A phenylalanine at the very end of the target chain lay against the starting nanobody, at a site formed from helices, strands and loops. The target was a CYTH domain-containing protein from Bacteroidota. All structures and binding outcomes described here were predicted by computation, and none was measured.

Target sequence: METREIRWFSTEPFNKIETTFNRLFAGSIIEEPERLDTYLYTSCNEVNIKIRDGQLDIKKRTSEPKSRIKIGSNGGYAEKWIKWSIDNPLHVRPSEHWYEVRKQRKLVFLDEHNKIMSYKEDDSKPIGLQIELTNLCVDEKTFHSIALEWTSKEYNQNDEILENLLKDSELKLLQSMGYPEYLSTIVNKPLALLEF

Starting nanobody: EVQLQASGGGFVQPGGSLRLSCAASGATDNAKLAGWFRQAPGKEREFVSAINLIFPGLHYYADSVKGRFTISRDNSKNTVYLQMNSLRAEDTATYYCAWKALLDDLGDYTYWGQGTQVTVSS

Modelled complex:
């Protein structure tokens, strides 16, 4: 499955965006229970490997790194990813190469025309846009993320609903990265710091 | 382009304290990481401490300085400090500040300051 994604991370809550998200999408927000994703640290920003309850997910970035785009009044780095999922026979315990990320997500799904849509558990993943607000805990530290993920071939990043959501936002360009880069930025690996 | 000015070095007795400053000027908005390295004569440069400029609550220390040195940043985000306490003779070195920034067409690039001398001796 191929996606186009823009993701931002912060140590501070995205309070203005969250307030607008709750207002714009009231009644359509899916609040997931806390879950645990375990990521393999590879020092490679093009490969994202994680394990989640008997499933191994492998994602490969297929776009150029740091593809800068404008979205609303903000900048972000857009990434294209191809994902494979494998029923996981592996039993992996946390170690210096595997990092636990506890996540609590709020999701909304929009169709190809950026209209709010219902998502049912038994349905295939919808074609359109997923908007995700996530509280993260890594090594007992709290982070926050916002992600836009398109599964459609066509996307409209200049649509009024996205501009309204991200207007006057707390987003900074340097906060925009994928999970592999995020993890390499926040975990204390001596070699990564020595390559300063 | 970023220009770095390191200051605050000097002569101090063992057990004493010094505070180093690294003032950055120029295009500092793309900075990801700031920190300190040191080099004694005849030795290779070694990492001392760093502060994450994207995620400001994240600080890094070499094992040899943990508990004695503290890195911090001012509210303007243009100056990074290294508070050095309980100084030892082995801390004697030239201390260099460094800023790692993202350049759109070059990727990550590191700017280096000129260095400031720290001498710990009785």
């Amino acid at each position: 499955m191929e996606t186009r994604e823009i993701r931002w991370f912060s140590t501070e809550p995205f309070n203005k965006i969250e307030t607008t998200f709750n207002r714009l999408f009231a009644g359509s927000i899916i609040e997931e229970p806390e879950r645990l994703d375990t990521y393999l640290y590879t020092s490679c920003n093009e490969v994202n490997i994680k394990i989640r309850d008997g499933q191994l997910d492998i994602k490969k970035r297929t776009s150029e790194p740091k593809s800068r785009i404008k979205i609303g009044s903000n900048g972000g780095y857009a990434e294209k990813w191809i994902k494979w999922s494998i029923d996981n026979p592996l039993h992996v315990r946390p170690s210096e190469h595997w990092y636990e990320v506890r996540k609590q997500r709020k999701l909304v799904f929009l169709d190809e025309h950026n209209k709010i849509m219902s998502y049912k558990e038994d349905d295939s993943k919808p074609i359109g846009l997923q908007i995700e607000l996530t509280n993260l805990c890594v090594d007992e530290k709290t982070f926050h993320s916002i992600a836009l993920e398109w599964t459609s071939k066509e996307y409209n990043q200049n649509d009024e609903i996205l501009e309204n959501l991200l207007k006057d936002s707390e987003l900074k360009l340097l906060q925009s990265m994928g999970y592999p880069e995020y993890l390499s930025t926040i975990v204390n690996k001596p070699l990564a710091l020595l390559e300063f | 382009e970023v220009q770095l000015q390191a200051s605050g070095g000097g002569f101090v007795q063992p057990g004493g304290s010094l505070r180093l400053s690294c003032a950055a000027s120029g295009a500092t908005d793309n900075a990801k990481l700031a920190g300190w390295f040191r080099q004694a004569p005849g030795k290779e440069r070694e990492f001392v401490s760093a502060i994450n400029l994207i995620f400001p609550g994240l600080h890094y220390y070499a094992d040899s300085v943990k508990g004695r040195f503290t890195i911090s940043r001012d509210n303007s985000k243009n100056t990074v400090y290294l508070q050095m306490n309980s100084l030892r003779a082995e801390d004697t070195a030239t201390y260099y500040c460094a800023w790692k920034a993202l350049l759109d067409d070059l990727g990550d690039y590191t700017y280096w300051g000129q260095g400031t001398q720290v001498t710990v001796s009785s």

Residues were numbered sequentially along each chain, without an antibody numbering scheme. Mutated positions belong to the binder and their contact partners to the target. Each mutant was made from, and compared with, the best design so far, termed the reference.

## Mutant 1

The mutations were N to Y at position 30 (CDR1), I to T at 54 (CDR2) and W to I at 99 (CDR3). N30 had rested on target L174, I54 on L174, Q175 and M177, and W99 had grazed F196. Placed in the reference, they shifted predicted binding unfavorably. Y30 lay against L173, T54 made only glancing contacts, and I99 made no lasting one. The smaller, polar threonine may have covered the L174 patch poorly.

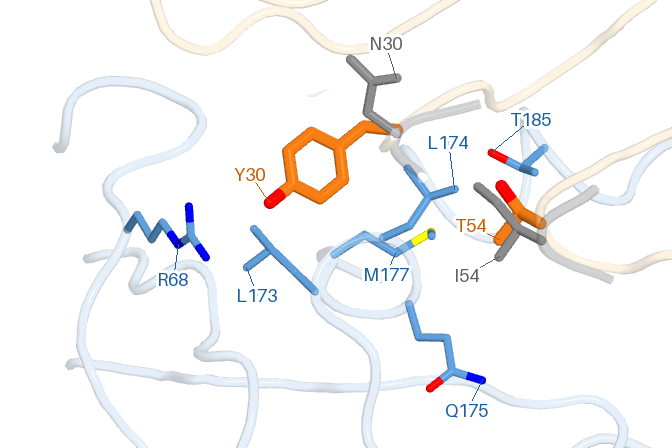
Binder mutations at 54 (I to T) and 30 (N to Y) near target L173, L174, Q175 and M177, with old side chains gray, new ones orange and target residues blue. Each close-up shows one of several predicted models, with close polar atoms joined by dashes; some don't hold up in repeat predictions, and the text doesn't count them.

## Mutant 2

This mutant carried L to Y at position 33 (CDR1), P to A at 56 (CDR2) and L to D at 106 (CDR3). L33 had contacted target F196, P56 had brushed T11, and L106 had no consistent partner. Taking these on improved predicted binding, and the mutant became the reference. In a shifted pose, Y33 lay across P190, A192 and L193, A56 formed a backbone hydrogen bond to T11, and D106 remained unengaged. The broader ring and the backbone NH that proline lacks may have outweighed the loss of binder K32's salt bridge to E181.

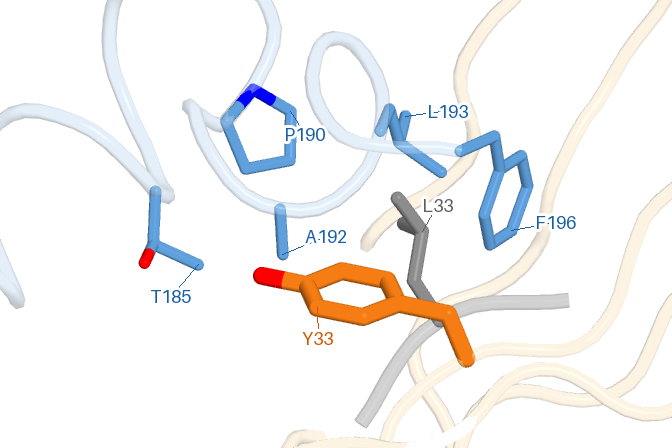
L to Y at binder position 33, with target P190, A192, L193 and F196.

## Mutant 3

The changes were F to Y at position 55 and L to I at 58 (both CDR2), with L to W at 102 (CDR3). F55 had occupied a pocket of target F9, S10, Q175, M177, Y182 and T185, while L58 touched T11 and I186, and L102 touched L174. The result was a large predicted loss relative to the reference. Y55 hydrogen-bonded to the F9 backbone, but I58 loosened, W102 left L174 for P65 and K66, and binder A56 lost its bond to T11. These losses plausibly outweighed the new bond.

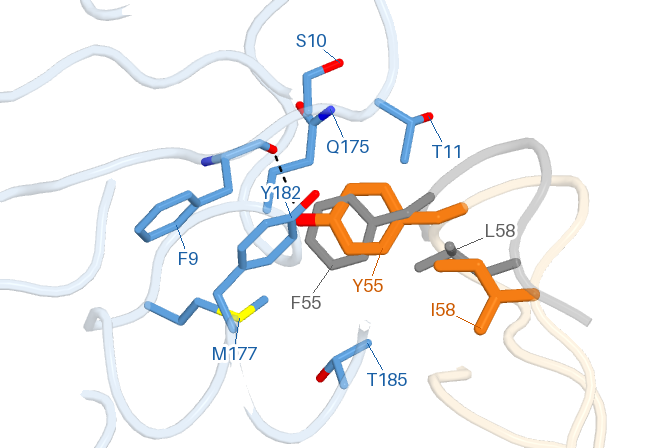
F to Y at binder position 55 and L to I at 58, with target F9, T11 and Y182.

## Mutant 4

Y to N at position 33 was combined with L to A at 58 and L to I at 102. The old residues had covered target P190, A192 and L193; T11 and I186; and L174, respectively. The interface was predicted to be far worse than that of the reference. No reliable pose emerged, possibly because N33 and A58 offered much less nonpolar surface.

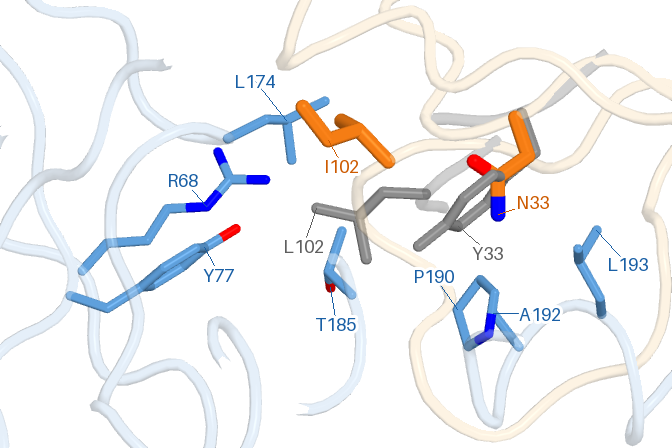
Y to N at binder position 33 and L to I at 102, overlaid on the reference pose near target L174, P190 and L193.

## Mutant 5

The mutations were A to M at position 31 (CDR1), F to W at 55 and D to E at 104 (CDR3). A31 had skimmed target L174, F55 had filled the F9 pocket, and D104 had grazed R68. Together they moved predicted binding sharply downward. The model settled on no clear placement, and all three side chains had grown, so crowding was one possibility.

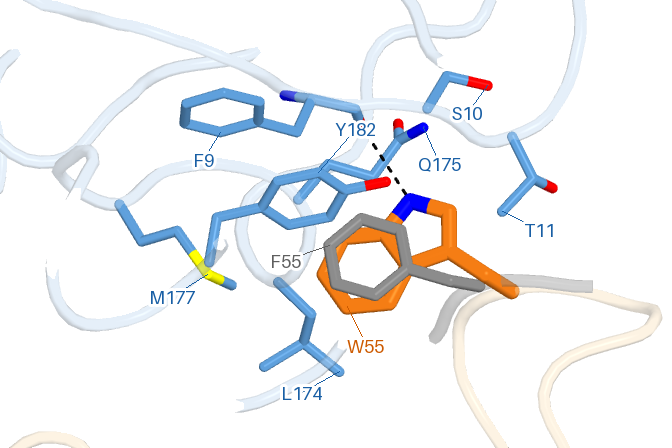
F to W at binder position 55, with target F9, S10, M177 and Y182.

## Mutant 6

K to R at position 32 (CDR1) accompanied F to W at 55. K32 had lain on target L174, near the like-charged K66, and F55 in its pocket. Adopting the pair brought a large loss of predicted binding. R32 formed a salt bridge with E181 but stayed near K66. W55 lost Y182, and binder residues 54, 56 and 58 each lost a contact, suggesting that the bulky indole displaced CDR2.

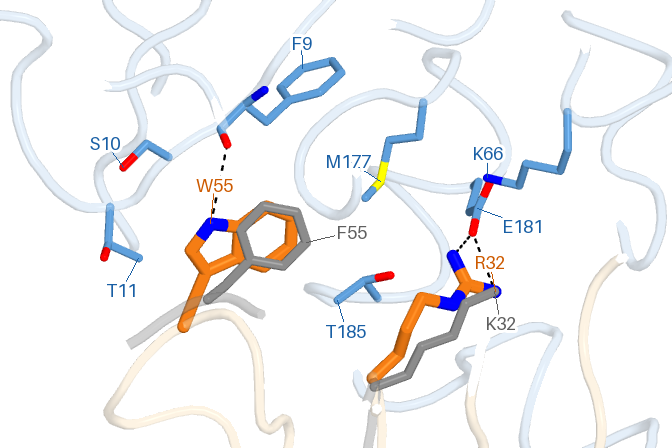
F to W at binder position 55 and K to R at 32, with target F9, T11, K66 and E181.

## Mutant 7

This mutant had N to V at position 30, F to H at 55 and L to F at 102. N30 had brushed target L174, F55 had sat against F9 and Y182, and L102 had rested on L174. Modelled binding fell far below the reference. With no dependable pose, contacts could not explain the loss.

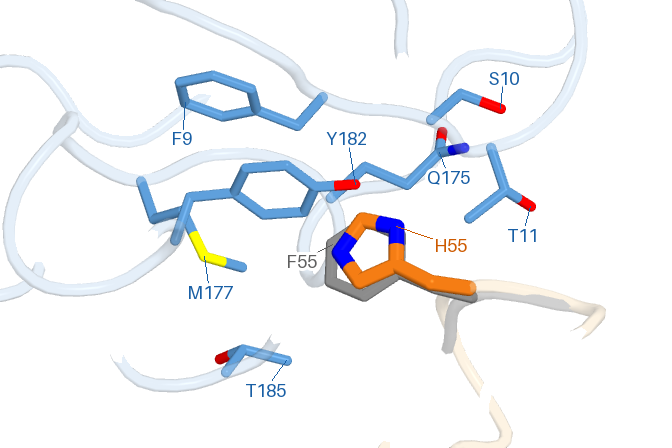
F to H at binder position 55, with target F9, Q175 and Y182.

## Mutant 8

The changes were F to Y at position 55, A to N at 56 and T to F at 110 (CDR3). F55 had filled the pocket, A56 had bonded to target T11, and T110 had touched F196. The predicted interface was worse than that of the reference. Y55 again bonded to the F9 backbone and F110 kept F196, but N56 only grazed T11, and binder L58 lost T11 and I186. As in mutant 3, the tyrosine's bond apparently did not compensate for loosened neighbors.

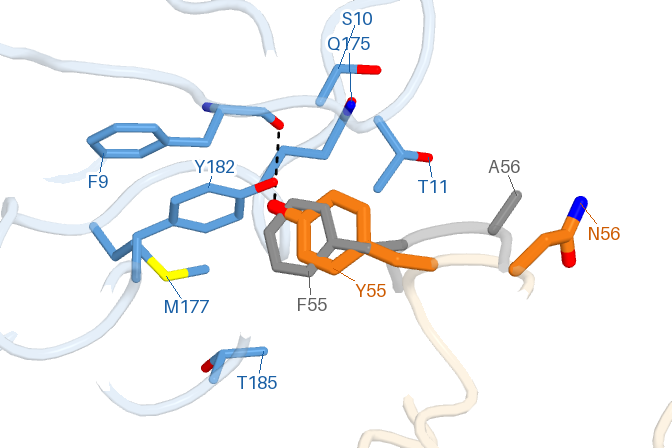
F to Y at binder position 55 and A to N at 56, with target F9, S10 and T11.

## Mutant 9

A to S at position 31 was joined by Y to T at 33 and I to V at 54. A31 had skimmed target L174, Y33 had covered P190, A192 and L193, and I54 had touched L174 and Q175. In the reference, this set shifted predicted binding very unfavorably. No pose could be trusted, and removal of the ring at 33, shared with mutant 4, was a plausible cause.

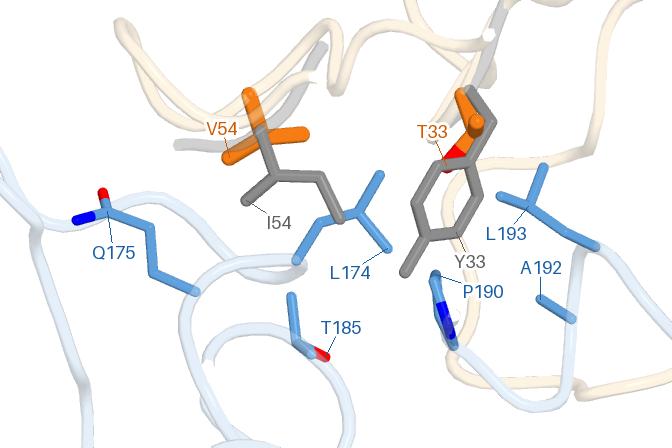
I to V at binder position 54 and Y to T at 33, overlaid on the reference pose near target L174, Q175 and L193.

## Mutant 10

The mutations were I to V at position 54, F to Q at 55 and L to M at 102. I54 had touched target L174 and Q175, F55 the F9 pocket, and L102 L174. Taking them on improved predicted binding, and this mutant became the reference. V54 and M102 preserved the earlier contacts. Q55 hydrogen-bonded to Y182 and the backbone of F9 and T11, while binder D106 gained a salt bridge with R68 and a hydrogen bond to Y77. A slender amide, both donor and acceptor, seemingly suited the pocket's polar groups, although its contribution was not isolated.

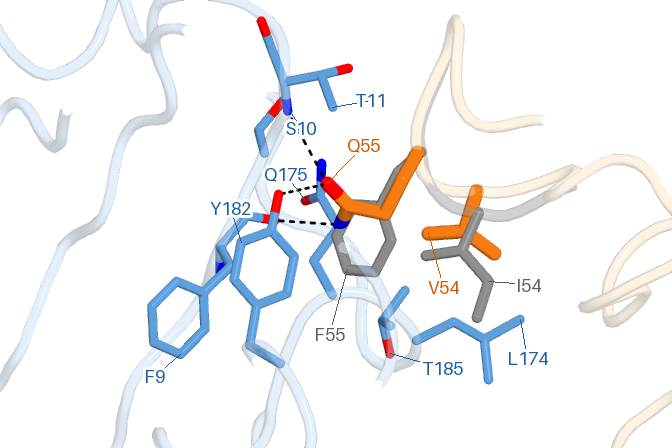
F to Q at binder position 55 and I to V at 54, with target F9, T11, L174 and Y182.

## Mutant 11

This mutant carried A to Q at position 31, Y to M at 33 and D to G at 106. A31 had grazed target L174, Y33 by then lay on F196, and D106 had engaged R68 and Y77. The result was a large predicted loss against the reference. The placement was uncertain, perhaps because both the ring and the salt-bridging carboxylate were gone.

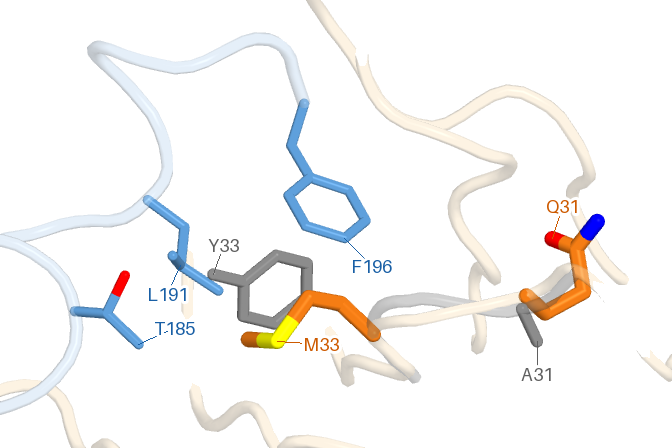
Y to M at binder position 33 and A to Q at 31, overlaid on the reference pose near target T185, L191 and F196.

## Mutant 12

The changes were N to T at position 52 (CDR2), L to I at 58 and T to R at 110. N52 had brushed target T185, L58 had contacted T11 and I186, and T110 had touched F196. The modelled interface was much poorer than that of the reference. No convincing pose was found. Isoleucine's branching may have fitted badly at 58, as in mutant 3, or arginine may have disturbed the packing around F196.

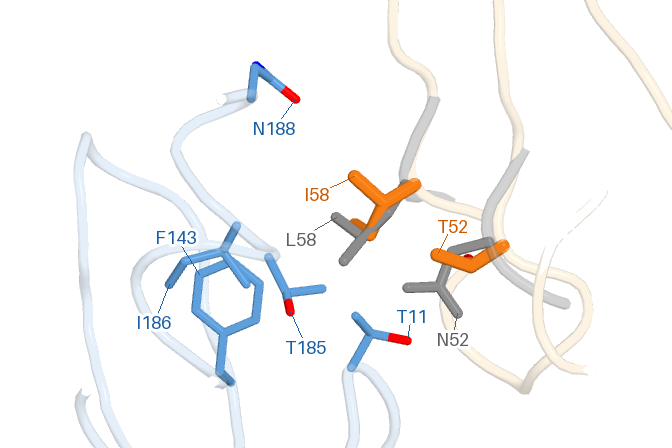
L to I at binder position 58 and N to T at 52, overlaid on the reference pose near target T11, T185 and I186.

## Mutant 13

N to S at position 30 came with Y to S at 33 and T to A at 110. N30 had skimmed target L174, and both Y33 and T110 had rested on F196. These mutations shifted predicted binding strongly for the worse. The pose was unresolved, possibly because two residues cradling F196 had shrunk at once.

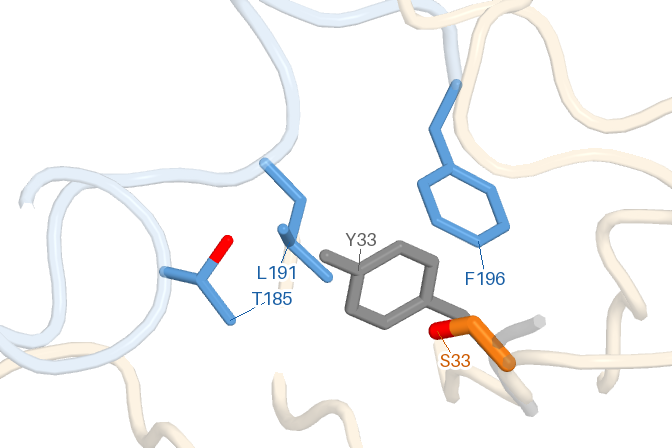
Y to S at binder position 33, overlaid on the reference pose near target T185, L191 and F196.

## Mutant 14

The mutations, all in CDR2, were A to L at position 50, Q to L at 55 and A to N at 56. A50 had no lasting partner, Q55 had bonded to target F9, T11 and Y182, and A56 to T11. Adopting them caused a large loss of predicted binding. No reliable pose remained, and leucine's inability to make the amide's hydrogen bonds may have contributed.

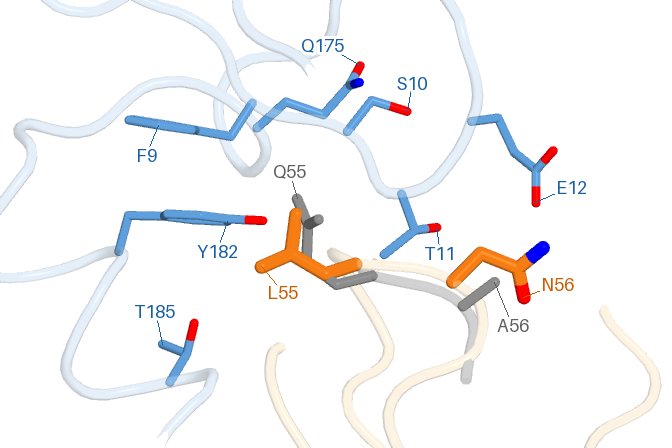
Q to L at binder position 55 and A to N at 56, with target F9, T11 and Y182.

## Mutant 15

This mutant had N to Y at position 30, Q to S at 55 and D to Y at 106. N30 had grazed target L174, Q55 had bonded to F9, T11 and Y182, and D106 to R68 and Y77. Predicted binding came out far below the reference. The model gave no clear placement. Serine was probably too short to span the glutamine's partners, and tyrosine lacked the charge to pair with R68.

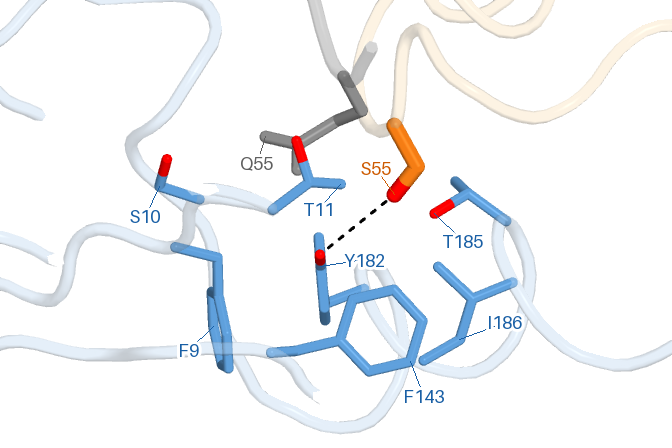
Q to S at binder position 55, with target F9, T11 and Y182.

## Mutant 16

The changes, both in CDR3, were G to S at position 107 and Y to K at 109. Neither old residue had made lasting contact with the target. The interface was predicted to be better than that of the reference, which this mutant replaced. Neither new residue engaged the target, so their contacts did not explain the gain, although an effect on loop shape was conceivable.

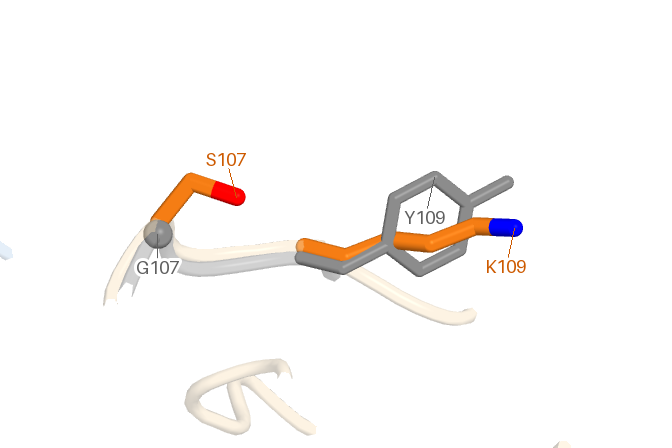
G to S at binder position 107 and Y to K at 109, with no target residue near enough to draw.

## Mutant 17

Y to A at position 33 was combined with Q to F at 55 and D to G at 106. Y33 had covered target A192, L193 and F196, Q55 had bonded to F9, T11 and Y182, and D106 had engaged K66, R68 and Y77. Placed in the reference, the set shifted predicted binding very unfavorably. The pose moved: A33 met L194, F55 filled the pocket without hydrogen bonds, G106 only grazed K66, and binder F37 left F196. Weakening three anchors together probably accounted for the loss.

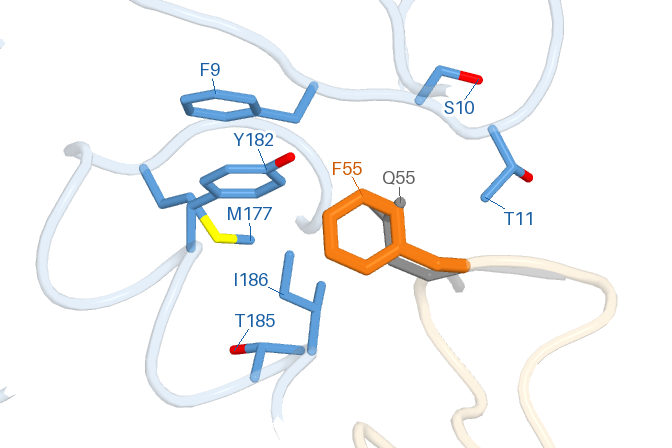
Q to F at binder position 55, with target F9, T11, M177 and Y182.

## What the predictions favored

Mutant 16 was the best design overall, with a confidently modelled interface and predicted binding far better than at the start. It retained the mutations of mutants 2, 10 and 16.

Final sequence: EVQLQASGGGFVQPGGSLRLSCAASGATDNAKYAGWFRQAPGKEREFVSAINLVQAGLHYYADSVKGRFTISRDNSKNTVYLQMNSLRAEDTATYYCAWKAMLDDDSDKTYWGQGTQVTVSS

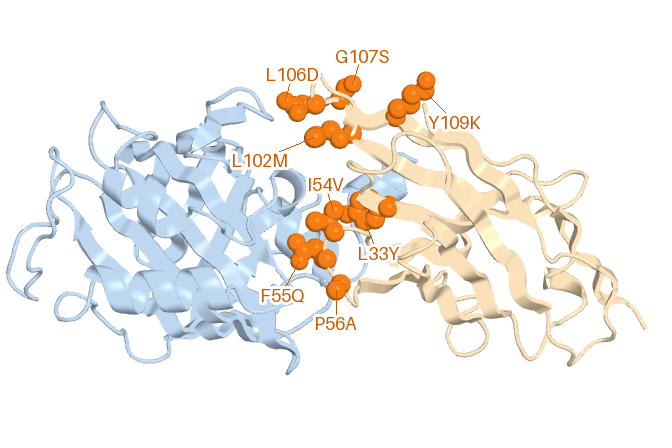
The final complex, with the target pale blue, the binder pale orange and side chains that differ from the start as orange spheres.

Because mutations were always grouped, preferences at single positions remained inferences. The predictions favored an aromatic residue at binder position 33, covering target A192, L193 and F196, with binder F37, A98, K100, T110 and W112 also surrounding F196. They favored glutamine at 55, bonding to target Y182 and the F9 and T11 backbone, flanked by alanine at 56 and leucine at 58. Binder Y60, never varied, bonded to the target's T185 backbone. Aliphatic side chains at 54 and 102 suited target L174, and aspartate at 106 complemented R68 and Y77. S107 and K109 were favored as a pair, without direct contact.

The predictions argued against removing the ring at 33, placing larger rings at 55 or replacing its glutamine, altering A56 or L58, putting aromatics at 102, and losing the acid at 106.